Mutating a minibinder against a stage 0 sporulation protein A homolog

The surface this binder covers is a largely nonpolar patch formed by several helices and a loop, with acidic side chains at its edges. It belongs to the target, a stage 0 sporulation protein A homolog from Eubacteriales, possibly a single domain of that protein. The binder has 70 residues and two helices. All structures and binding effects here are computed, and only experiments could confirm them.

Target sequence: MNILTWDGLADIDSFHGERVMIIDDNEINLEVMQTIFNDFGLHTDAFVSGQKALESYQNSEPFSYQFILIDLNLYGMDGYDIAKFIRSADRQDSKEIPIYAVTANLLPSAKMKATECEMNGYVDKPVNYAALLEMIHSVLGV

Starting binder: SAKKKGGRYTPKEKREAIASYIMQLRALATLSAKVIADGSLDDAEKERRLREYAEESDIFARRLAEVLAD

Computed backbone of the complex, before any changes:
């Protein structure tokens, strides 16, 4: 039972259960983001491991995931490699799912690499959640 | 840091920054309550997680105070 709401603090409409994937090996960042996204009505699948994220994508129905957010500073697996893997998958949604990178740095070389990996854009750190939720609404057309 | 305009937010930017830090603080409070209620965690693990959430809350509270002072 919720005693408090966010309705008076933000001009951001709730989502309607759209399924999204978030990938970040920082467990607190992941937990905070999932909590906020779920509070706004997203169905958020959160992964600390790129391998587990890719397994979930591969086992999902095409177009089940509607948005993917990848922290580029991952231990072990490069966030760009995750995007390339999804884009190379032999299924109907592989080229169409919006994939956004979360990064503290927008150097031109990072932009070139994101384009080479067919990512759709970036989210600056520190994350502004009001702006991020508005951007997701726009990307999803809702 | 990259945007230096005499230290002023537009009204929209200020509302968004305030809302974002409040969302993060509320999420940390929710996570803290979940840890306290989690019967599968021993006291040492609960204390470790609660300490981490408190440290993050301090950071976001300071950032919120900076936005409010702008």
């Amino acid at each position: 039972m919720n005693i408090l709401t966010w309705d008076g603090l933000a001009d951001i409409d709730s989502f309607h259960g759209e399924r999204v994937m978030i990938i970040d090996d920082n467990e607190i960042n992941l937990e905070v983001m999932q909590t906020i996204f779920n509070d706004f009505g997203l169905h958020t699948d959160a992964f600390v491991s790129g391998q587990k994220a890719l397994e979930s994508y591969q086992n999902s129905e095409p177009f089940s995931y509607q948005f993917i957010l990848i922290d580029l500073n991952l231990y072990g697996m490069d966030g760009y490699d995750i995007a390339k893997f999804i884009r190379s998958a032999d299924r109907q949604d592989s080229k169409e799912i919006p994939i956004y990178a979360v990064t503290a740095n927008l150097l031109p070389s990072a932009k070139m690499k994101a384009t080479e990996c067919e990512m759709n854009g970036y989210v600056d750190k520190p994350v502004n959640y009001a702006a991020l939720l508005e951007m997701i609404h726009s990307v999803l057309g809702v | 840091s990259a945007k230096k305009k005499g230290g002023r937010y537009t009204p929209k930017e200020k509302r968004e920054a305030i809302a974002s830090y409040i969302m993060q603080l509320r999420a940390l409070a929710t996570l803290s309550a979940k840890v306290i209620a989690d019967g599968s965690l021993d006291d040492a693990e609960k204390e470790r997680r609660l300490r981490e959430y408190a440290e993050e809350s301090d950071i976001f509270a300071r950032r919120l105070a900076e936005v409010l002072a702008d």

The binder's first helix supplies most of the contacts. Its Met23 lies among nonpolar target residues including Ile36, Phe40 and Leu133, while its Ala27, Leu28 and Leu31 gather around target Val32. From the second helix, binder Tyr53 makes a hydrogen bond to target Glu31.

Mutations are always in the binder. Each mutant is built from and compared with the template, the best design so far, and only an improvement replaces it.

Do K12V, A17H and L31F reduce the binder's affinity for the target?

Result: Yes, predicted affinity falls sharply. The mutant cannot be placed reliably on the target. Valine cannot form the salt bridge from binder Lys12 to target Glu134, phenylalanine may crowd target Glu31 and Val32, and histidine enlarges a residue that only grazed target Asn128. Their separate effects are unknown.

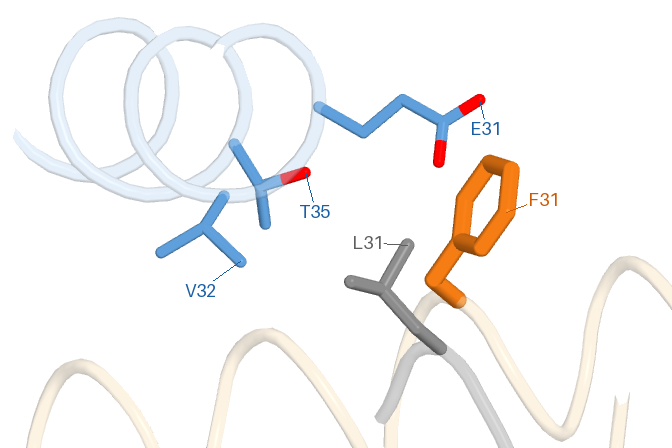
L31F beside target Glu31, Val32 and Thr35, with the old side chain gray, the new one orange and target residues blue, as in all close-ups. Only one of the repeated predictions is pictured each time, with dashes for its possible hydrogen bonds; the text goes by what most predictions agree on, which may be fewer bonds.

Is binding diminished in the M23K, L28M mutant?

Result: Yes, greatly, in the prediction. No dependable binding arrangement emerges. Lysine brings a charge into the nonpolar site that binder Met23 filled, a likely heavy cost, though replacing binder Leu28 against target Val32 may also contribute.

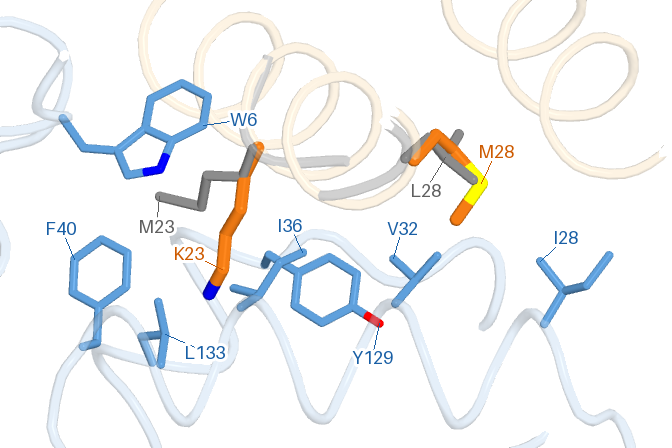
M23K and L28M overlaid on the template's pose, near target Val32, Ile36, Phe40 and Leu133.

How would E16D, I22V and R26K change engagement with the target?

Result: Modelled engagement weakens severely. The binder's position becomes uncertain, although each mutation is conservative. Binder Glu16 lay against target Ala130, and binder Ile22 and Arg26 both leaned on target Trp6. Shorter side chains may leave these surfaces poorly covered.

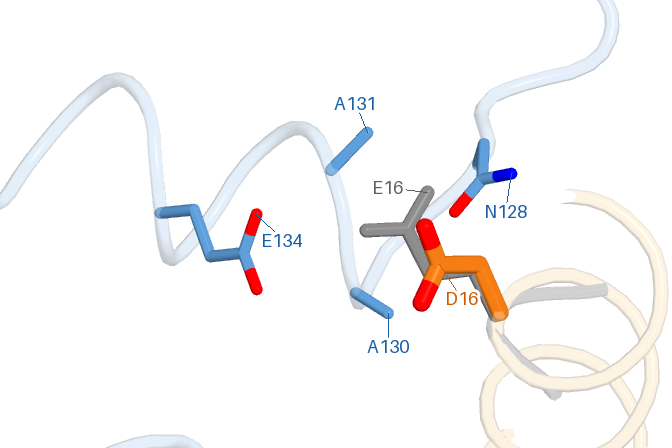
E16D overlaid on the template's pose, near target Asn128, Ala130 and Glu134.

What is the expected outcome of K3P with E16D?

Result: Binding is likely improved. Binder position 3, in a loop, has no lasting target contact before or after. Asp16, like the glutamate, sits against target Ala130 and near the like charge of target Glu134, so the contacts do not explain the gain. It does suggest that the previous loss involved I22V or R26K. Both K3P and E16D enter the template.

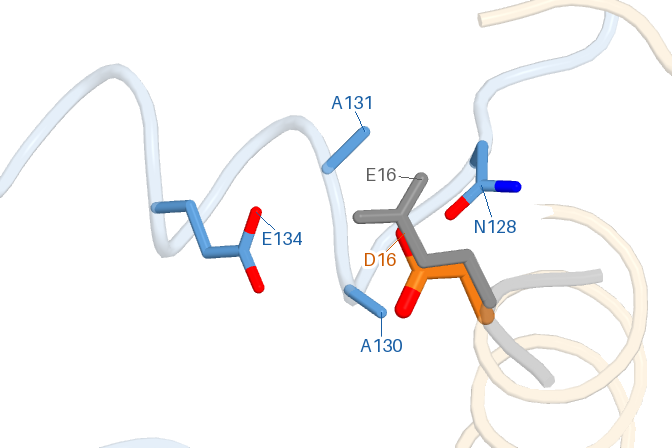
E16D beside target Asn128, Ala130 and Glu134.

With I22L and Y53N, does the binder become less sticky toward the target?

Result: Yes, it is predicted to be far less sticky. No trustworthy complex is found. Asparagine is probably too short to keep binder Tyr53's hydrogen bond to target Glu31, and leucine changes the shape presented to target Trp6.

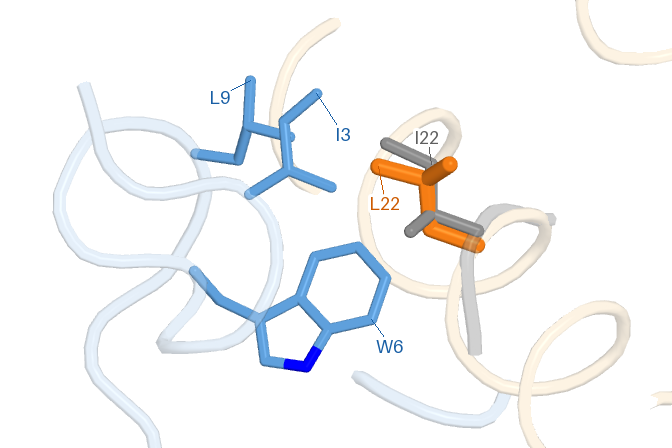
I22L overlaid on the template's pose, near target Ile3, Trp6 and Leu9.

Do D16E and E52F make binding tighter, looser or the same?

Result: About the same, as computed. Glu16 keeps the aspartate's neighbours, and Phe52 meets target Ile28 as the glutamate did. Binder Arg49 gains salt bridges to target Glu27 and Glu31, while binder Glu56 leaves target Ile28. These shifts may offset one another, and the template stays.

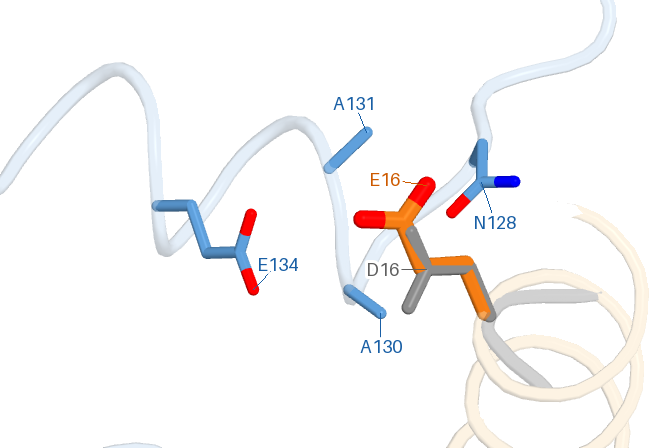
D16E beside target Asn128, Ala130 and Glu134.

Do S1N, L31D and E52Y reduce affinity?

Result: Yes, a large drop is predicted. The model cannot settle on a placement. Aspartate at binder position 31 puts a negative charge beside target Glu31 and removes nonpolar cover from target Val32. That seems a likelier cause than changing the binder's loosely engaged tip or adding a ring near target Ile28.

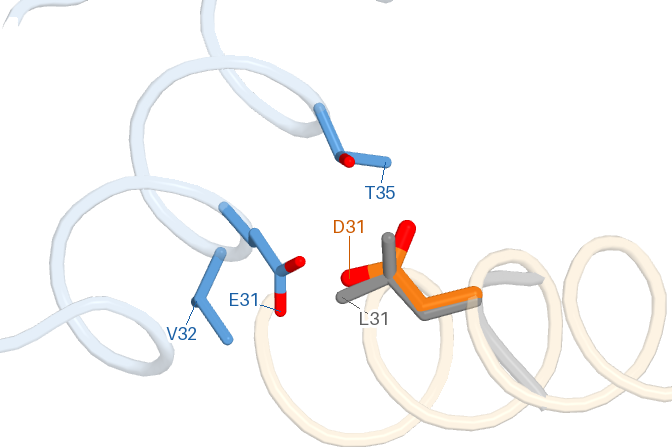
L31D overlaid on the template's pose, near target Glu31, Val32 and Thr35.

Is binding diminished in the R15W, L31Y mutant?

Result: Yes, predicted binding is much diminished. Yet binder Trp15 meets target Leu9 more fully than arginine did, binder Arg49 pairs with target Glu27, and binder Tyr53 reaches target Ile28. Binder Tyr31, however, keeps target Glu31 and loses Val32, a nonpolar contact that may matter more than the additions.

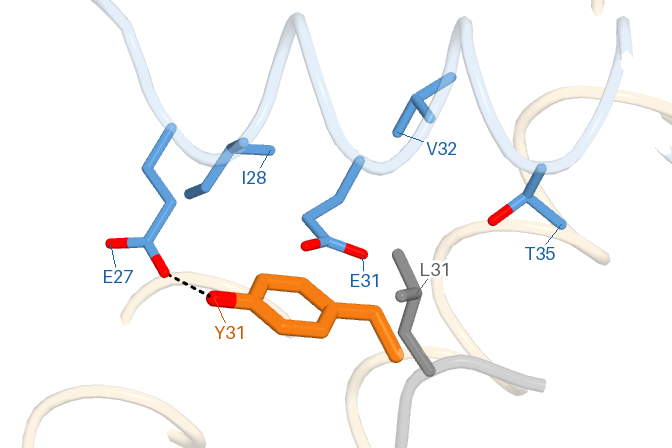
L31Y beside target Ile28, Glu31, Val32 and Thr35.

How would I22M, M23F and A27Y change engagement?

Result: They greatly weaken computed engagement. The complex is no longer well defined. Binder Ala27 fitted closely against target Val32, Thr35 and Ile36, where tyrosine probably lacks room. A rigid ring may also fit worse than flexible Met23, and the effect of methionine beside target Trp6 cannot be separated out.

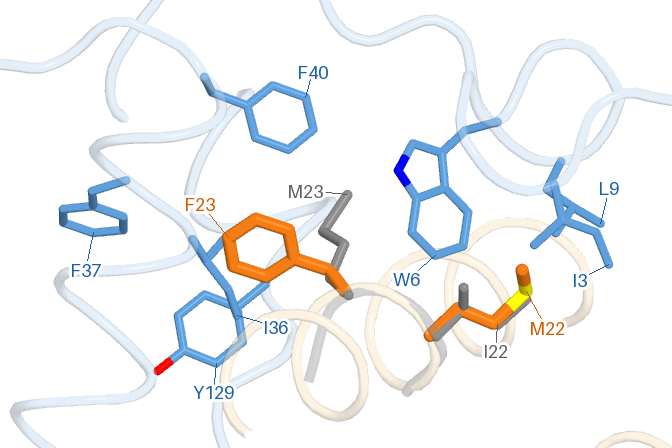
M23F and I22M overlaid on the template's pose, near target Trp6, Ile36, Phe40 and Tyr129.

What outcome is expected from K12Y, L31Y and Y53W?

Result: Binding is likely to be badly impaired. Binder position 12 loses its salt bridge to target Glu134, Tyr31 trades target Val32 for Ile28, and Trp53 only brushes target Ile28, giving up the hydrogen bond to target Glu31. A new salt bridge from binder Lys34 to that glutamate apparently cannot compensate.

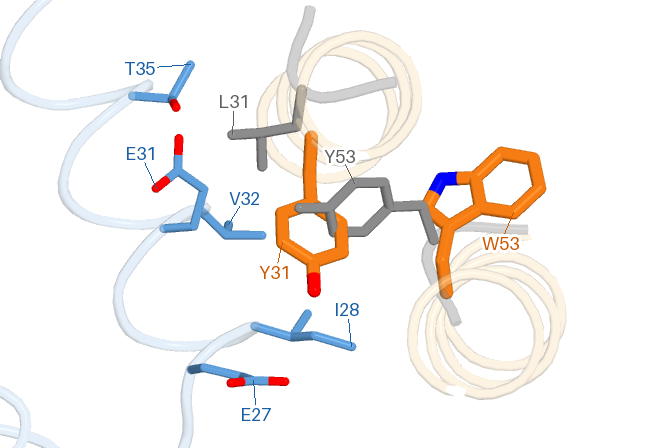
L31Y and Y53W beside target Ile28, Glu31 and Val32.

With S1A, P3A and R26E, does the binder become less sticky?

Result: Yes, less sticky in the model. Only faint contacts change: binder position 1 moves from target Asn128 to Asp124, and position 26 from target Leu4 and Trp6 to Ile3. Reversing a charge near an acidic target, or losing the loop proline, could matter, but the contacts leave the cause open.

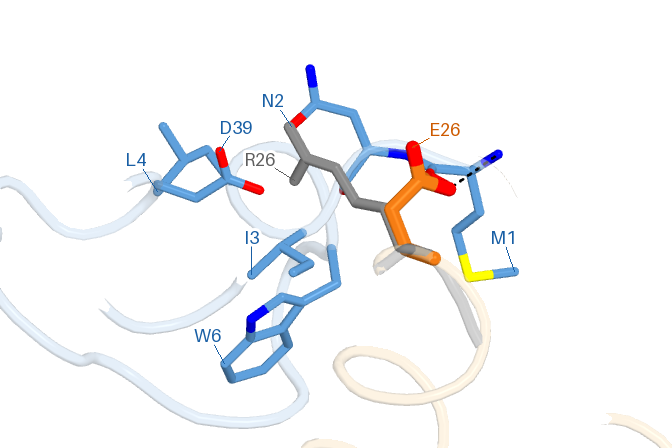
R26E beside target Ile3, Leu4, Trp6 and Asp39.

Do R15Q and L31G make binding tighter, looser or the same?

Result: Far looser, by prediction. The binder finds no convincing position. Its Arg15 only skimmed target Leu9, so suspicion falls on glycine, which removes the side chain covering target Glu31 and Val32 and tends to destabilize helices.

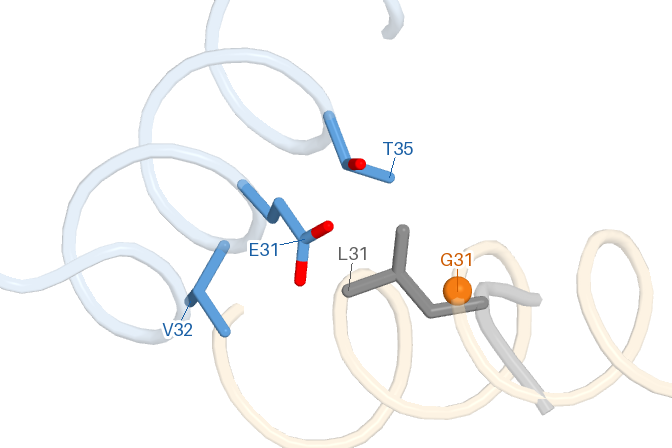
L31G overlaid on the template's pose, near target Glu31, Val32 and Thr35.

Do A27H and Y53E reduce affinity?

Result: Yes, computed affinity drops steeply. The bound arrangement is unresolved. Histidine probably crowds the space that binder Ala27 occupied against target Val32, Thr35 and Ile36. Glutamate at binder position 53 replaces a hydrogen bond to target Glu31 with possible repulsion.

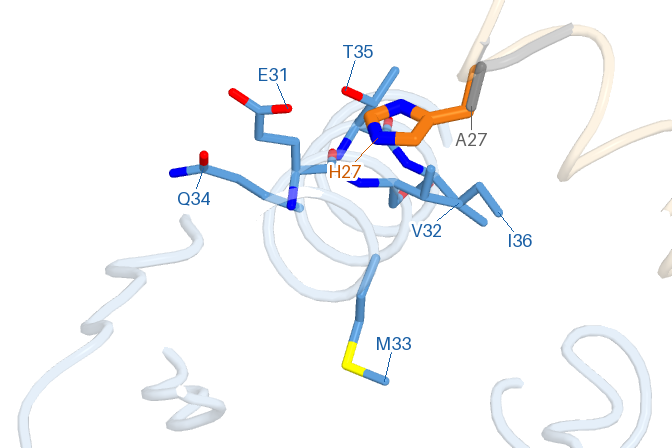
A27H overlaid on the template's pose, near target Val32, Thr35 and Ile36.

Is binding diminished in the A2L, R15K mutant?

Result: No, predicted binding is essentially undiminished. Binder Leu2 reaches target Pro126 and Asn128, where alanine had no lasting contact. Lys15 exchanges a light touch on target Leu9 for a salt bridge to target Asp11, and binder Met23 picks up target Leu9. Exposed contacts like these may be worth little, and the template is unchanged.

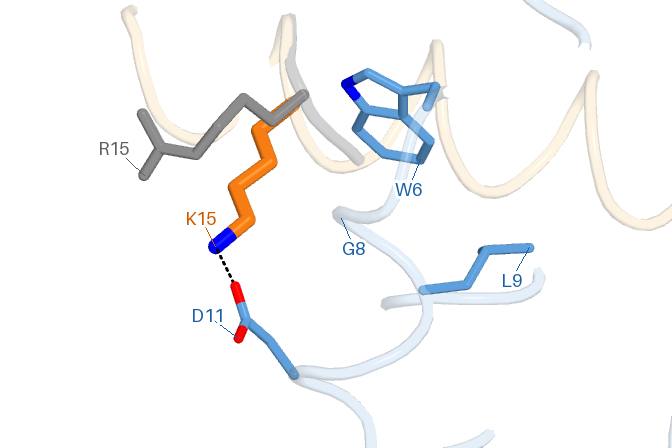
R15K beside target Trp6, Leu9 and Asp11.

How would D16N and L31Y change engagement?

Result: Engagement is predicted to weaken drastically. No reliable complex appears. Asparagine removes the like charge near target Glu134, which might seem helpful. But tyrosine at binder position 31 lost target Val32 in both earlier mutants carrying it, making it the stronger suspect.

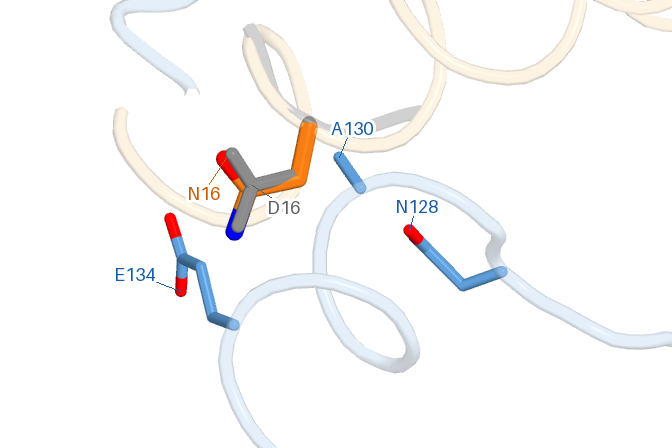
D16N overlaid on the template's pose, near target Asn128, Ala130 and Glu134.

What is the expected outcome of I22F, I36V and A65G?

Result: Binding is likely improved. Binder Phe22 rests against target Trp6, as isoleucine did, and pairing aromatic rings may give a better fit. Binder positions 36 and 65 make no sustained target contact before or after, but could act through the fold, so phenylalanine cannot take sole credit. All three mutations join the template.

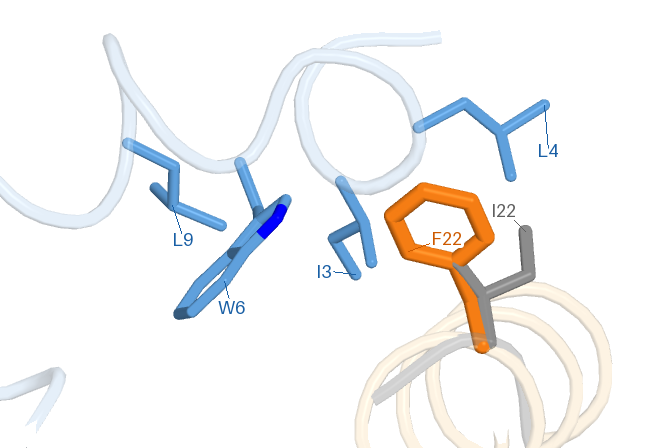
I22F beside target Ile3, Leu4, Trp6 and Leu9.

With S1Y, L31H and R63W, does the binder become less sticky?

Result: Yes, much less sticky, as modelled. Binder His31 forms hydrogen bonds to target Thr35 and the backbone of target Glu31, Trp63 settles against target Pro126 and Asn128, and Tyr1 stays marginal. However, His31 loses target Val32, and binder Thr30 loses target Thr35. The new contacts seem a poor trade for that packing.

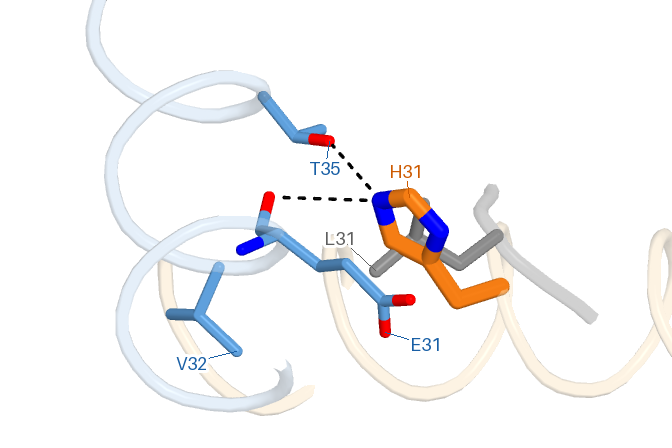
L31H beside target Glu31, Val32 and Thr35.

Do D16H, R26F and L31R make binding tighter, looser or the same?

Result: Much looser, in the computation. The binder's placement is unreliable. Arginine might pair with target Glu31, but is a poor substitute for leucine against target Val32. The new rings near target Ala130 and Trp6 may share the blame.

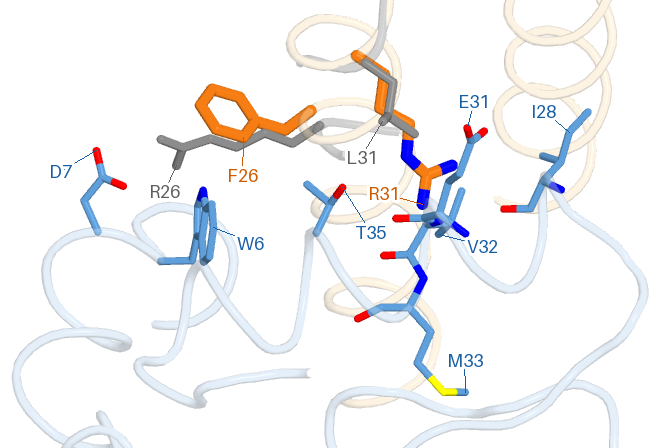
L31R and R26F overlaid on the template's pose, near target Trp6, Glu31 and Val32.

The best design overall carries K3P, E16D, I22F, I36V and A65G. It is predicted to bind better than the starting binder, with a confidently modelled interface.

Final binder: SAPKKGGRYTPKEKRDAIASYFMQLRALATLSAKVVADGSLDDAEKERRLREYAEESDIFARRLGEVLAD

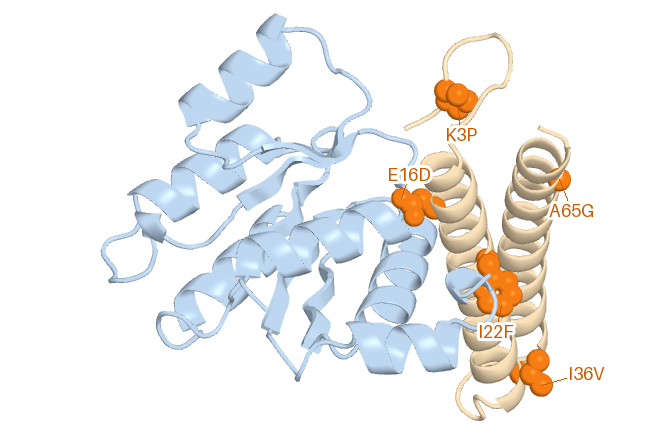
The final complex, with the target pale blue, the binder pale orange and side chains that differ from the start as orange spheres.

For this target, the predictions favor a closely fitted nonpolar face on the binder's first helix: flexible Met23 among target Ile36, Phe40, Tyr129 and Leu133, small Ala27 against target Val32, Thr35 and Ile36, and Leu28 and Leu31 on target Val32. Phe22 appears to suit target Trp6, although mutants with valine, leucine or methionine there fared poorly. Around this core, they favor keeping binder Lys12 paired with target Glu134, binder Tyr53 bonded to target Glu31, and binder Arg26 in place. Binder position 16 tolerates either acidic residue.

The predictions argue against charge or a ring at binder position 23, bulk at 27, and aromatic, charged or glycine replacements for Leu31. Extra contacts at the rim bring no clear predicted gain. Since every mutant combines mutations, these preferences are inferences, best supported where a pattern repeats, as it does for binder Leu31.